# A nanobody interface on an aspartyl protease

The target was an aspartyl protease, or possibly one domain of it: MATFEWGNVNIRGEVKIELGINDLLSFDVDGIPYSITLDTGTYVTVRELHTSEFVEALSQKVIAQQIPIDVLLGGSLDDQGKVNYIVFNHKNPNGKITNFRGTMKSLIFK

The starting binder was this nanobody, with residues numbered sequentially along the chain: QVQLQESGGGLVQPGGSLRLSCAASGFTFSSYFMSWVRQAPGEGREWVSSIFRSGSIIYYADSVKGRFTIARDNVKNTLYLLMDSLKSDDTAVYYCARTDMKTKKVSWGQGTQVTVSS

This is the structural model for those sequences.
């Protein structure tokens, strides 16, 4: 079955990325290490319309490196919670995503 | 000036299909996330679906998954909602929505009425 790795930092609103400070996310997919970086900028998530520049930017970097995962926008749309999280999903049902690290990690995981 | 004009609504029997269109002008359509939102009589607005700028990332509300398809044509500056297997609960005014992520403002069309009635 697909493996979902949920972030637990609320990304609703603005996430600010600055080159060399919080722009690097690394992780292992099936034991293979990958790293992605985002450009300096402000990445906006609008929960009510289920849209996110942060998810889009991460997803585009994943696609560019042909990493076999999806980057998804998680979070309930009802009034409970009022939060959004990054979700990572392995495209292969038995695959594993582990060992999140890098300067961007704290923007996604506590 | 941002303009969003929805069309394609109408009266349809349960199980029927409709294709909604939203013609966009006054802005660079391909640079914006686009959404469909609906409002049933006496209810608040309910998010239906969103499509990201390139069209590669798409989300649906659970209530419409597998029945509705969102699409965009960045050449014709048009947003679509293909609705299949319509139910009475789908009766609503359907709005095209543009979110300006920099200003966080949402622009709305005037809406198109969809009525599903036996």
């Amino acid at each position: 079955m697909a493996t979902f790795e949920w972030g637990n930092v609320n990304i609703r609103g603005e996430v600010k990325i600055e080159l060399g400070i919080n722009d690097l996310l690394s992780f292992d997919v099936d034991g293979i290490p990958y790293s992605i970086t985002l450009d300096t900028g402000t990445y906006v998530t609008v929960r009510e319309l289920h849209t996110s520049e942060f998810v889009e930017a991460l997803s585009q970097k994943v696609i560019a490196q042909q990493i076999p995962i999806d980057v998804l926008l998680g979070g309930s749309l009802d009034d409970q919670g009022k939060v959004n999280y990054i979700v990572f999903n392995h495209k292969n049902p038995n695959g594993k995503i582990t060992n999140f690290r890098g300067t961007m990690k704290s923007l996604i995981f506590k | 000036q941002v303009q969003l004009q929805e069309s394609g609504g109408g009266l349809v029997q349960p199980g029927g299909s409709l294709r909604l269109s939203c013609a966009a002008s006054g802005f660079t359509f391909s640079s914006y996330f686009m959404s469909w939102v609906r409002q049933a009589p006496g209810e608040g607005r309910e998010w239906v679906s969103s499509i990201f700028r390139s069209g590669s990332i798409i989300y649906y509300a659970d209530s419409v998954k597998g029945r509705f398809t969102i699409a965009r044509d960045n050449v014709k500056n048009t947003l679509y909602l293909l609705m299949d297997s319509l139910k009475s609960d789908d009766t609503a005014v359907y709005y095209c929505a543009r979110t300006d992520m920099k200003t966080k403002k949402v622009s709305w069309g005037q809406g198109t009425q969809v009525t599903v009635s036996s």

Every structure and effect reported here came from computational prediction, and none was measured.

## The CDR2 and CDR3 loops

The binder was first altered by I57V in CDR2, and its predicted grip on the target loosened. I57 had rested against E56 on a target helix, whereas the valine candidate could not be placed reliably. Valine is one carbon shorter and may have lacked the reach for that contact. The starting design remained the template for further substitutions.

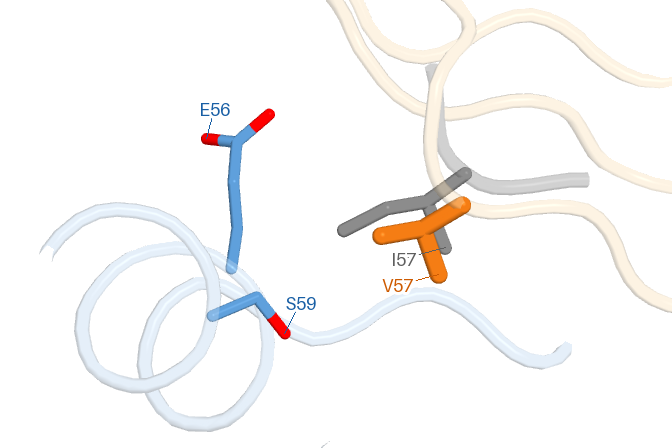
I57V beside target E56 and S59, with the old side chain in gray, the new one in orange and target residues in blue. In every panel, a dashed line is a polar contact in that particular model; the text counts only contacts that most of the models share.

In the computational screen, K104R in CDR3 was predicted to leave binding about the same. The lysine had lain against target V44 and formed a salt bridge with E14, while arginine only grazed G13, E14, V44 and V46. That the bridge could go at so little cost suggested it contributed little. The template kept K104.

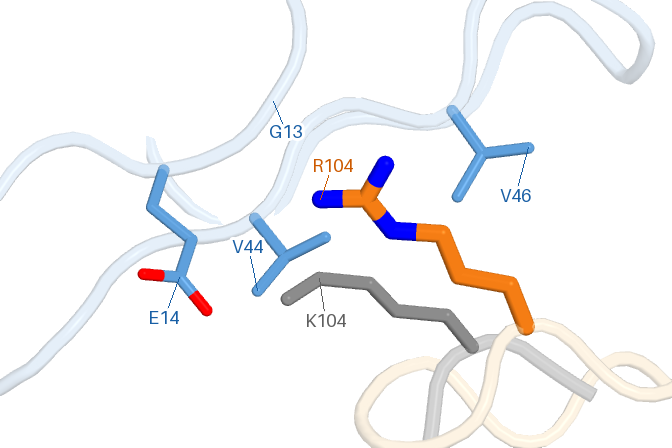
K104R with target G13, E14, V44 and V46.

With M101P, also in CDR3, the binder's modelled hold was looser. Methionine had spanned target V44, V46, T51 and E53, but proline reached only V44 and E53. Its short ring probably covered too little of this partly hydrophobic patch and may also have constrained the loop. M101 was retained.

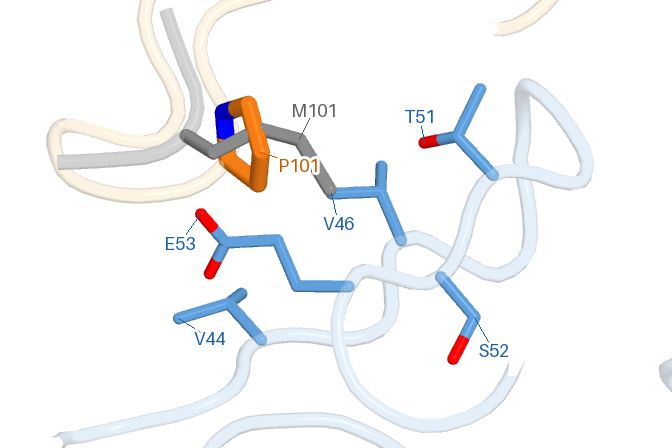
M101P among target V44, V46, T51 and E53.

Altering CDR2 by F52Y tightened the predicted grip. Tyrosine preserved the phenylalanine's contacts with target T51, S52 and E56 and added hydrogen bonds to the backbone of H50 and S52. The gain probably came from a hydroxyl that could satisfy main-chain polar groups while the ring stayed packed. Although binder W47 lost its contact with target L77, this candidate became the template.

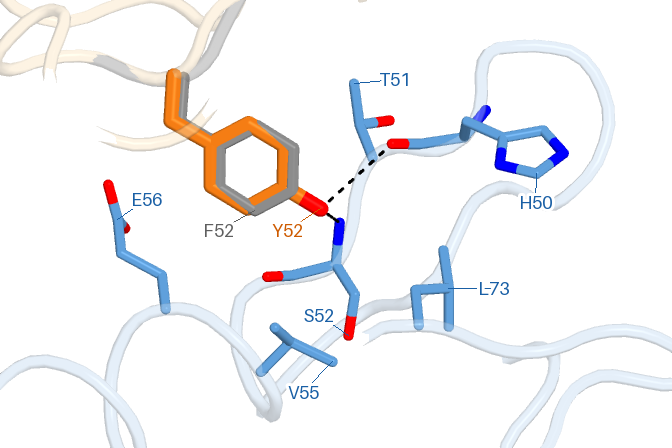
F52Y with target H50, T51, S52 and E56.

Y52S was predicted to weaken binding greatly. Where tyrosine had supplied both ring packing and backbone hydrogen bonds, serine gave no dependable model of the complex. A hydroxyl alone was apparently insufficient without a ring to fill the space and carry it to the target. Y52 stayed.

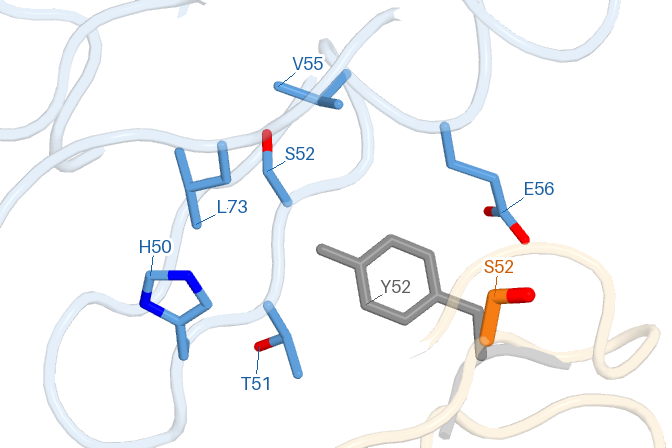
Y52S with target H50, T51, S52 and E56.

The next candidate paired T99F with K104T in CDR3, and its computed hold was looser. F99 met the same target residues as threonine, V46 and L49, so its extra bulk found no new partner. Binder K104 had only skimmed target G13, V44 and V46 in this template, and T104 made no lasting contact. The loss could not be assigned to either substitution, and neither was kept.

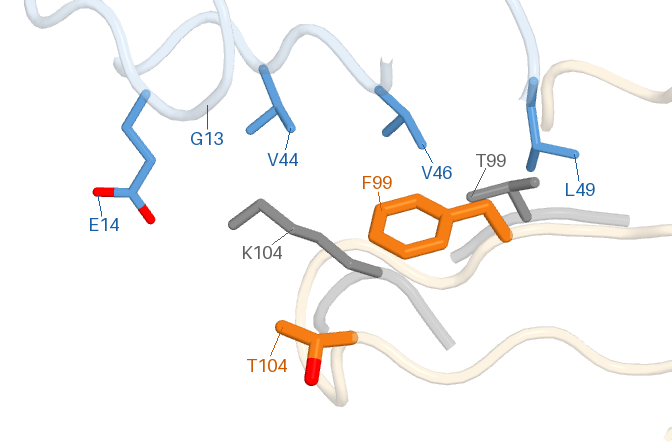
T99F and K104T near target G13, V44, V46 and L49.

## Around target L49 and H50

When the binder was altered by S50D in CDR2, its predicted grip loosened sharply. S50 had formed a hydrogen bond to the backbone of target L49, and the aspartate candidate had no trustworthy placement. Serine can donate a hydrogen bond, whereas charged aspartate cannot and is costly to bury, which may explain the result. The template was unchanged.

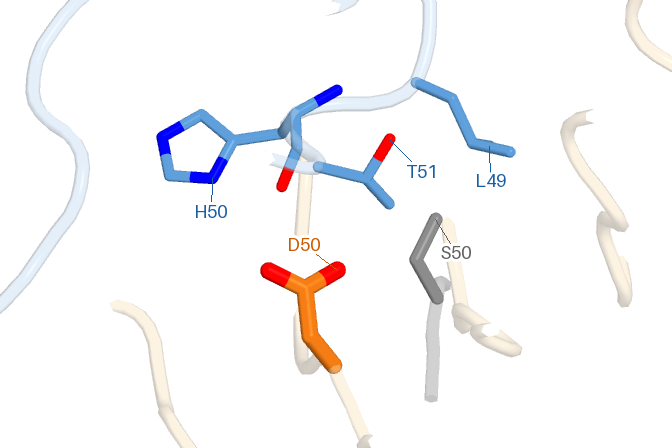
S50D beside target L49, H50 and T51.

In the screen, Y59F in CDR2 was predicted to strengthen binding. Tyrosine had contacted target L72 and hydrogen-bonded to the backbone of L73. Phenylalanine gave up that bond but nestled against H50, V55 and L72, suggesting that this largely nonpolar site preferred a plain ring. Elsewhere, binder K104 gained contact with target V46, and binder T99 lost contact with target L49. The substitution entered the template.

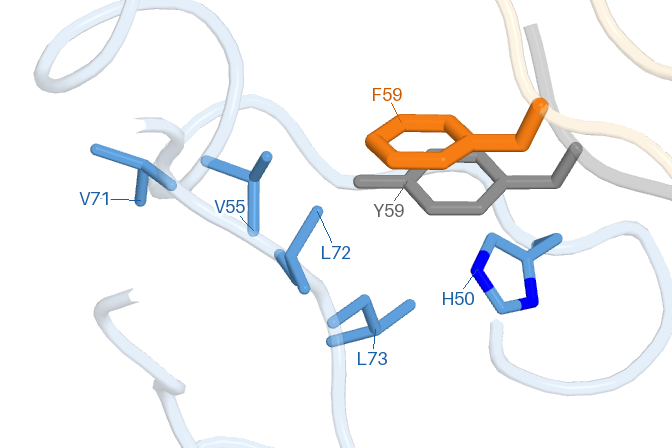
Y59F among target H50, V55, L72 and L73.

## The target's strands and adjoining helix

The effect of M101F in CDR3 was a far looser modelled hold. Phenylalanine touched the same target residues as methionine, V44, V46, T51 and E53, although binder K104 lost its packing against target V46. These contacts did not account for so large a drop. Possibly a rigid ring fitted the surface less well than a flexible chain. Methionine was kept.

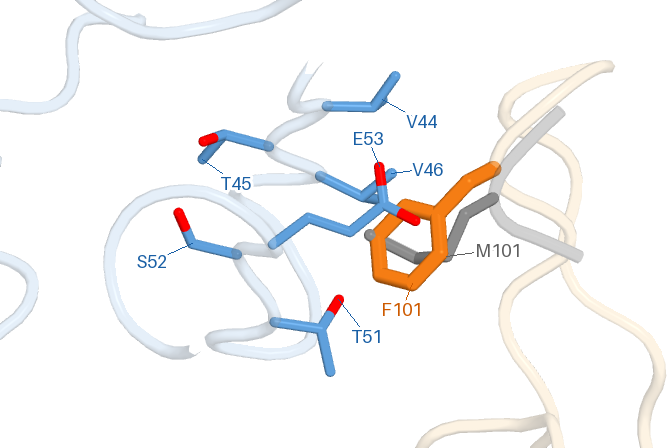
M101F among target V44, V46, T51 and E53.

The binder was next altered by R53Y in CDR2 and M101W in CDR3, which greatly loosened its predicted grip. Binder R53 had formed salt bridges with target E53 and E56, and M101 had covered the neighbouring patch. The candidate could not be positioned with confidence. Loss of the positive charge and the bulk of tryptophan were both plausible causes, and both substitutions were discarded.

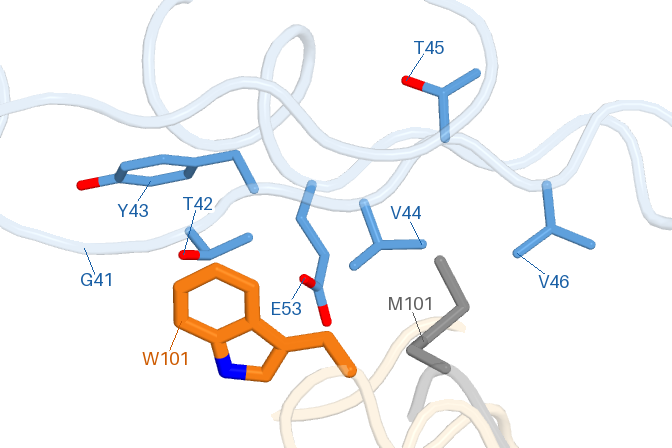
M101W with target Y43, V44, T45, V46 and E53.

Y52L in CDR2 was predicted to weaken binding severely. Tyrosine had bonded to the backbone of target H50 and S52 while lying against T51 and E56, and no reliable complex emerged with leucine. A hydrophobic side chain with neither a flat ring nor a hydroxyl seemed a poor replacement. The template retained Y52.

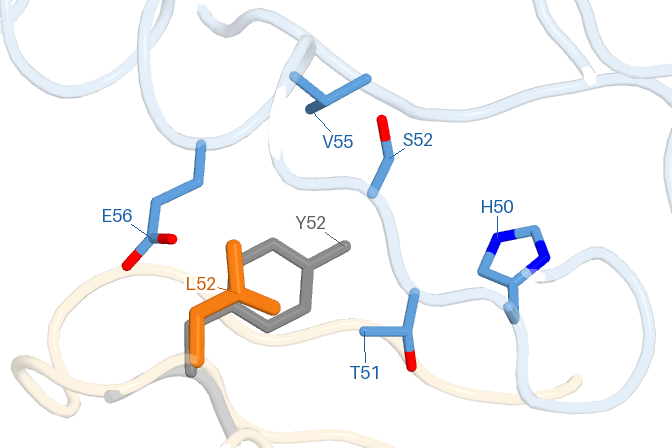
Y52L with target H50, T51, S52 and E56.

With I57L in CDR2 and T99V in CDR3 together, the computed hold was tighter. I57 had leaned on target E56 and S59, whereas leucine lightly brushed V55, E56, S59 and V71. T99 had contacted target V46, and valine reached both V46 and L49. Exchanging threonine's hydroxyl for a methyl plausibly suited these nonpolar partners without adding much bulk, but neither substitution was tested alone.

Other contacts shifted too. Binder Y52 regained packing against target S52, while binder F59 and K104 lost theirs against target V55 and V46, respectively. Both substitutions were carried into the template.

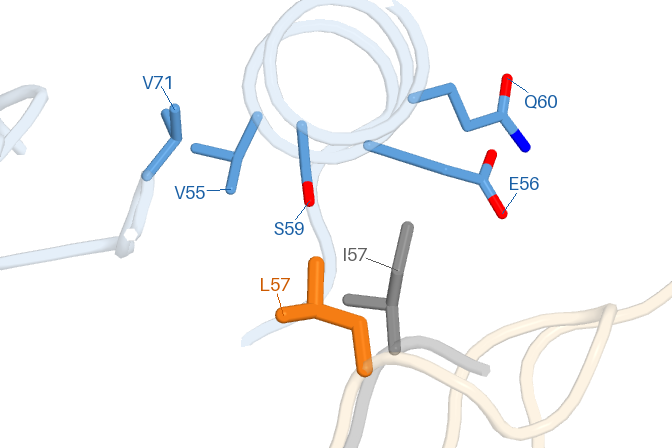
I57L near target V55, E56, S59 and V71.

Altering CDR2 by F59S left the predicted grip much looser. The ring had been seated against target H50, L72 and L73, while serine made only a glancing contact with H50. The small polar side chain presumably left the two leucines uncovered, pointing to hydrophobic packing as this position's main contribution. F59 stayed.

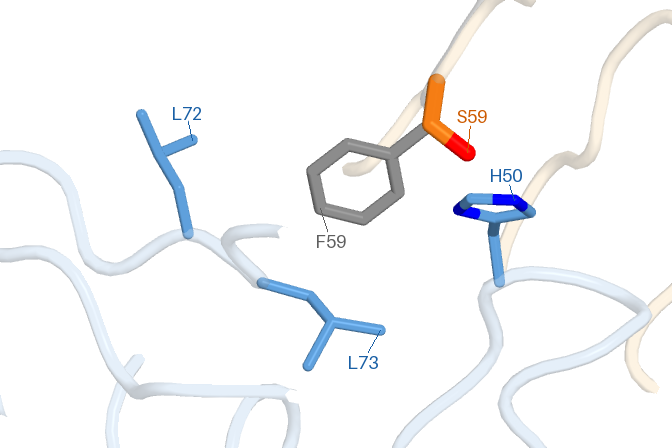
F59S with target H50, L72 and L73.

## CDR1 and the neighbouring loops

In the screen, S31N in CDR1 combined with V106I in CDR3 was predicted to leave binding essentially unchanged. Neither serine nor asparagine at binder position 31 engaged the target consistently. Isoleucine lay against target L49 as valine had, and binder S35 also gained contact with that leucine. The pair appeared to be tolerated without benefit and was not adopted.

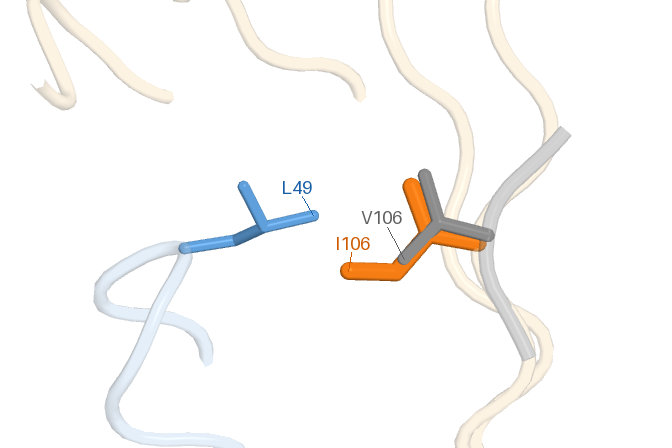
V106I beside target L49.

For S35Q in CDR1 with M101F in CDR3, the modelled hold was far looser. Binder S35 had just reached target L49 and T51, M101 had covered its usual patch, and the candidate's position on the target was uncertain. M101F had already been very unfavorable alone in an earlier template and could have explained the result, leaving the effect of glutamine unknown. Neither was kept.

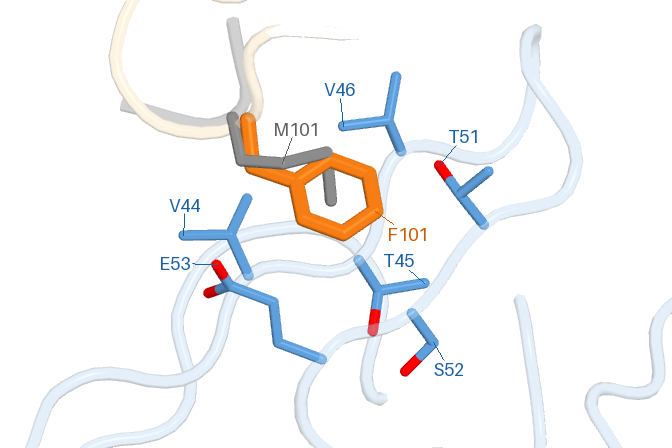
M101F with target V44, V46, T51 and E53.

The binder was then altered by Y52L in CDR2 and K104E in CDR3, and its predicted grip slackened greatly. Y52 had provided packing and hydrogen bonds around target S52, whereas K104 had only grazed target G13, V44 and V46. No convincing complex was obtained. The earlier result for Y52L made it the likelier cause, although the charge reversal could have contributed. The template stood.

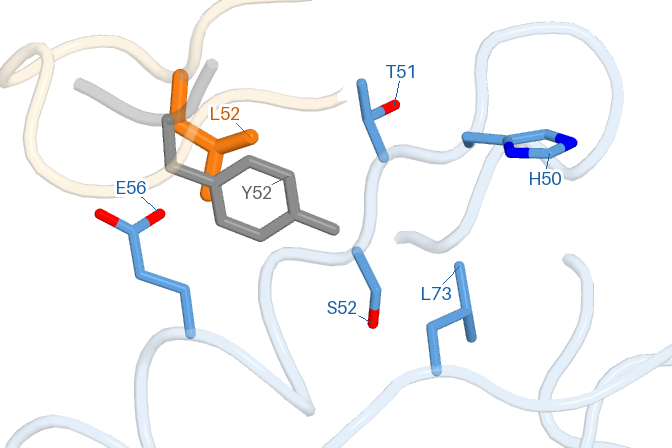
Y52L near target H50, T51, S52, E56 and L73.

Y52M with F59Y, both in CDR2, was predicted to weaken binding by a wide margin. Methionine could not reproduce the tyrosine hydroxyl's bonds to the backbone of target H50 and S52. F59Y returned a hydroxyl to the ring lying against target H50, L72 and L73, reversing an earlier gain. Both may have mattered, but the candidate lacked a reliable structure and their effects could not be separated. It was set aside.

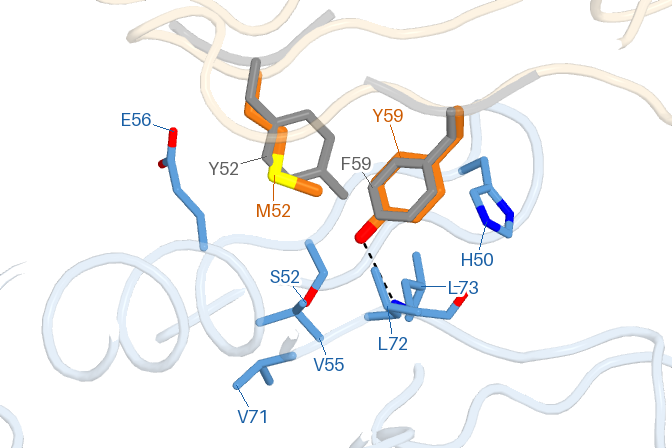
Y52M and F59Y with target H50, S52, E56, L72 and L73.

## The interface as a whole

The best design carried F52Y, I57L, Y59F and T99V. Its interface was modelled with confidence, and it was predicted to bind far better than the starting nanobody.

Its sequence was: QVQLQESGGGLVQPGGSLRLSCAASGFTFSSYFMSWVRQAPGEGREWVSSIYRSGSLIFYADSVKGRFTIARDNVKNTLYLLMDSLKSDDTAVYYCARVDMKTKKVSWGQGTQVTVSS

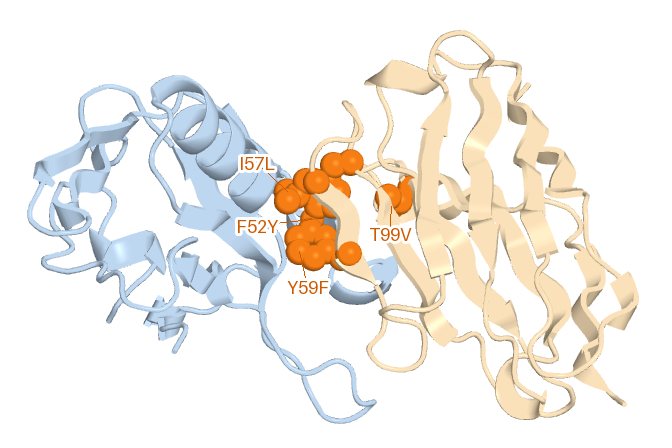
The whole final complex, with the target in pale blue, the binder in pale orange and side chains that differ from the start as orange spheres.

The predictions favored a binder that hydrogen-bonded to the target backbone at L49, H50 and S52 and surrounded those bonds with well-fitted packing. In CDR2, this meant a small hydrogen-bonding serine at position 50, tyrosine's ring and hydroxyl at 52, and a plain phenylalanine ring at 59. The same hydroxyl was thus preferred on one ring and better omitted from the other.

In CDR3, the models favored flexible methionine at 101, lying across target V44, V46, T51 and E53. Compact, nonpolar valine at binder position 99 was favored jointly with leucine at 57, and either valine or isoleucine at 106 could cover target L49. Binder R53 supplied a positive charge for target E53 and E56, though it was never changed alone. Binder F33 and framework W47 added aromatic packing, with W47 also bonding to the backbone of target L49, but neither was varied. Binder positions 31 and 104 appeared peripheral.

The predictions argued against aspartate at binder position 50, nonaromatic residues at 52, valine at 57, serine at 59, and proline or a bulky aromatic ring at 101. What they rewarded were small adjustments of polarity and shape that kept each side chain close to its original size.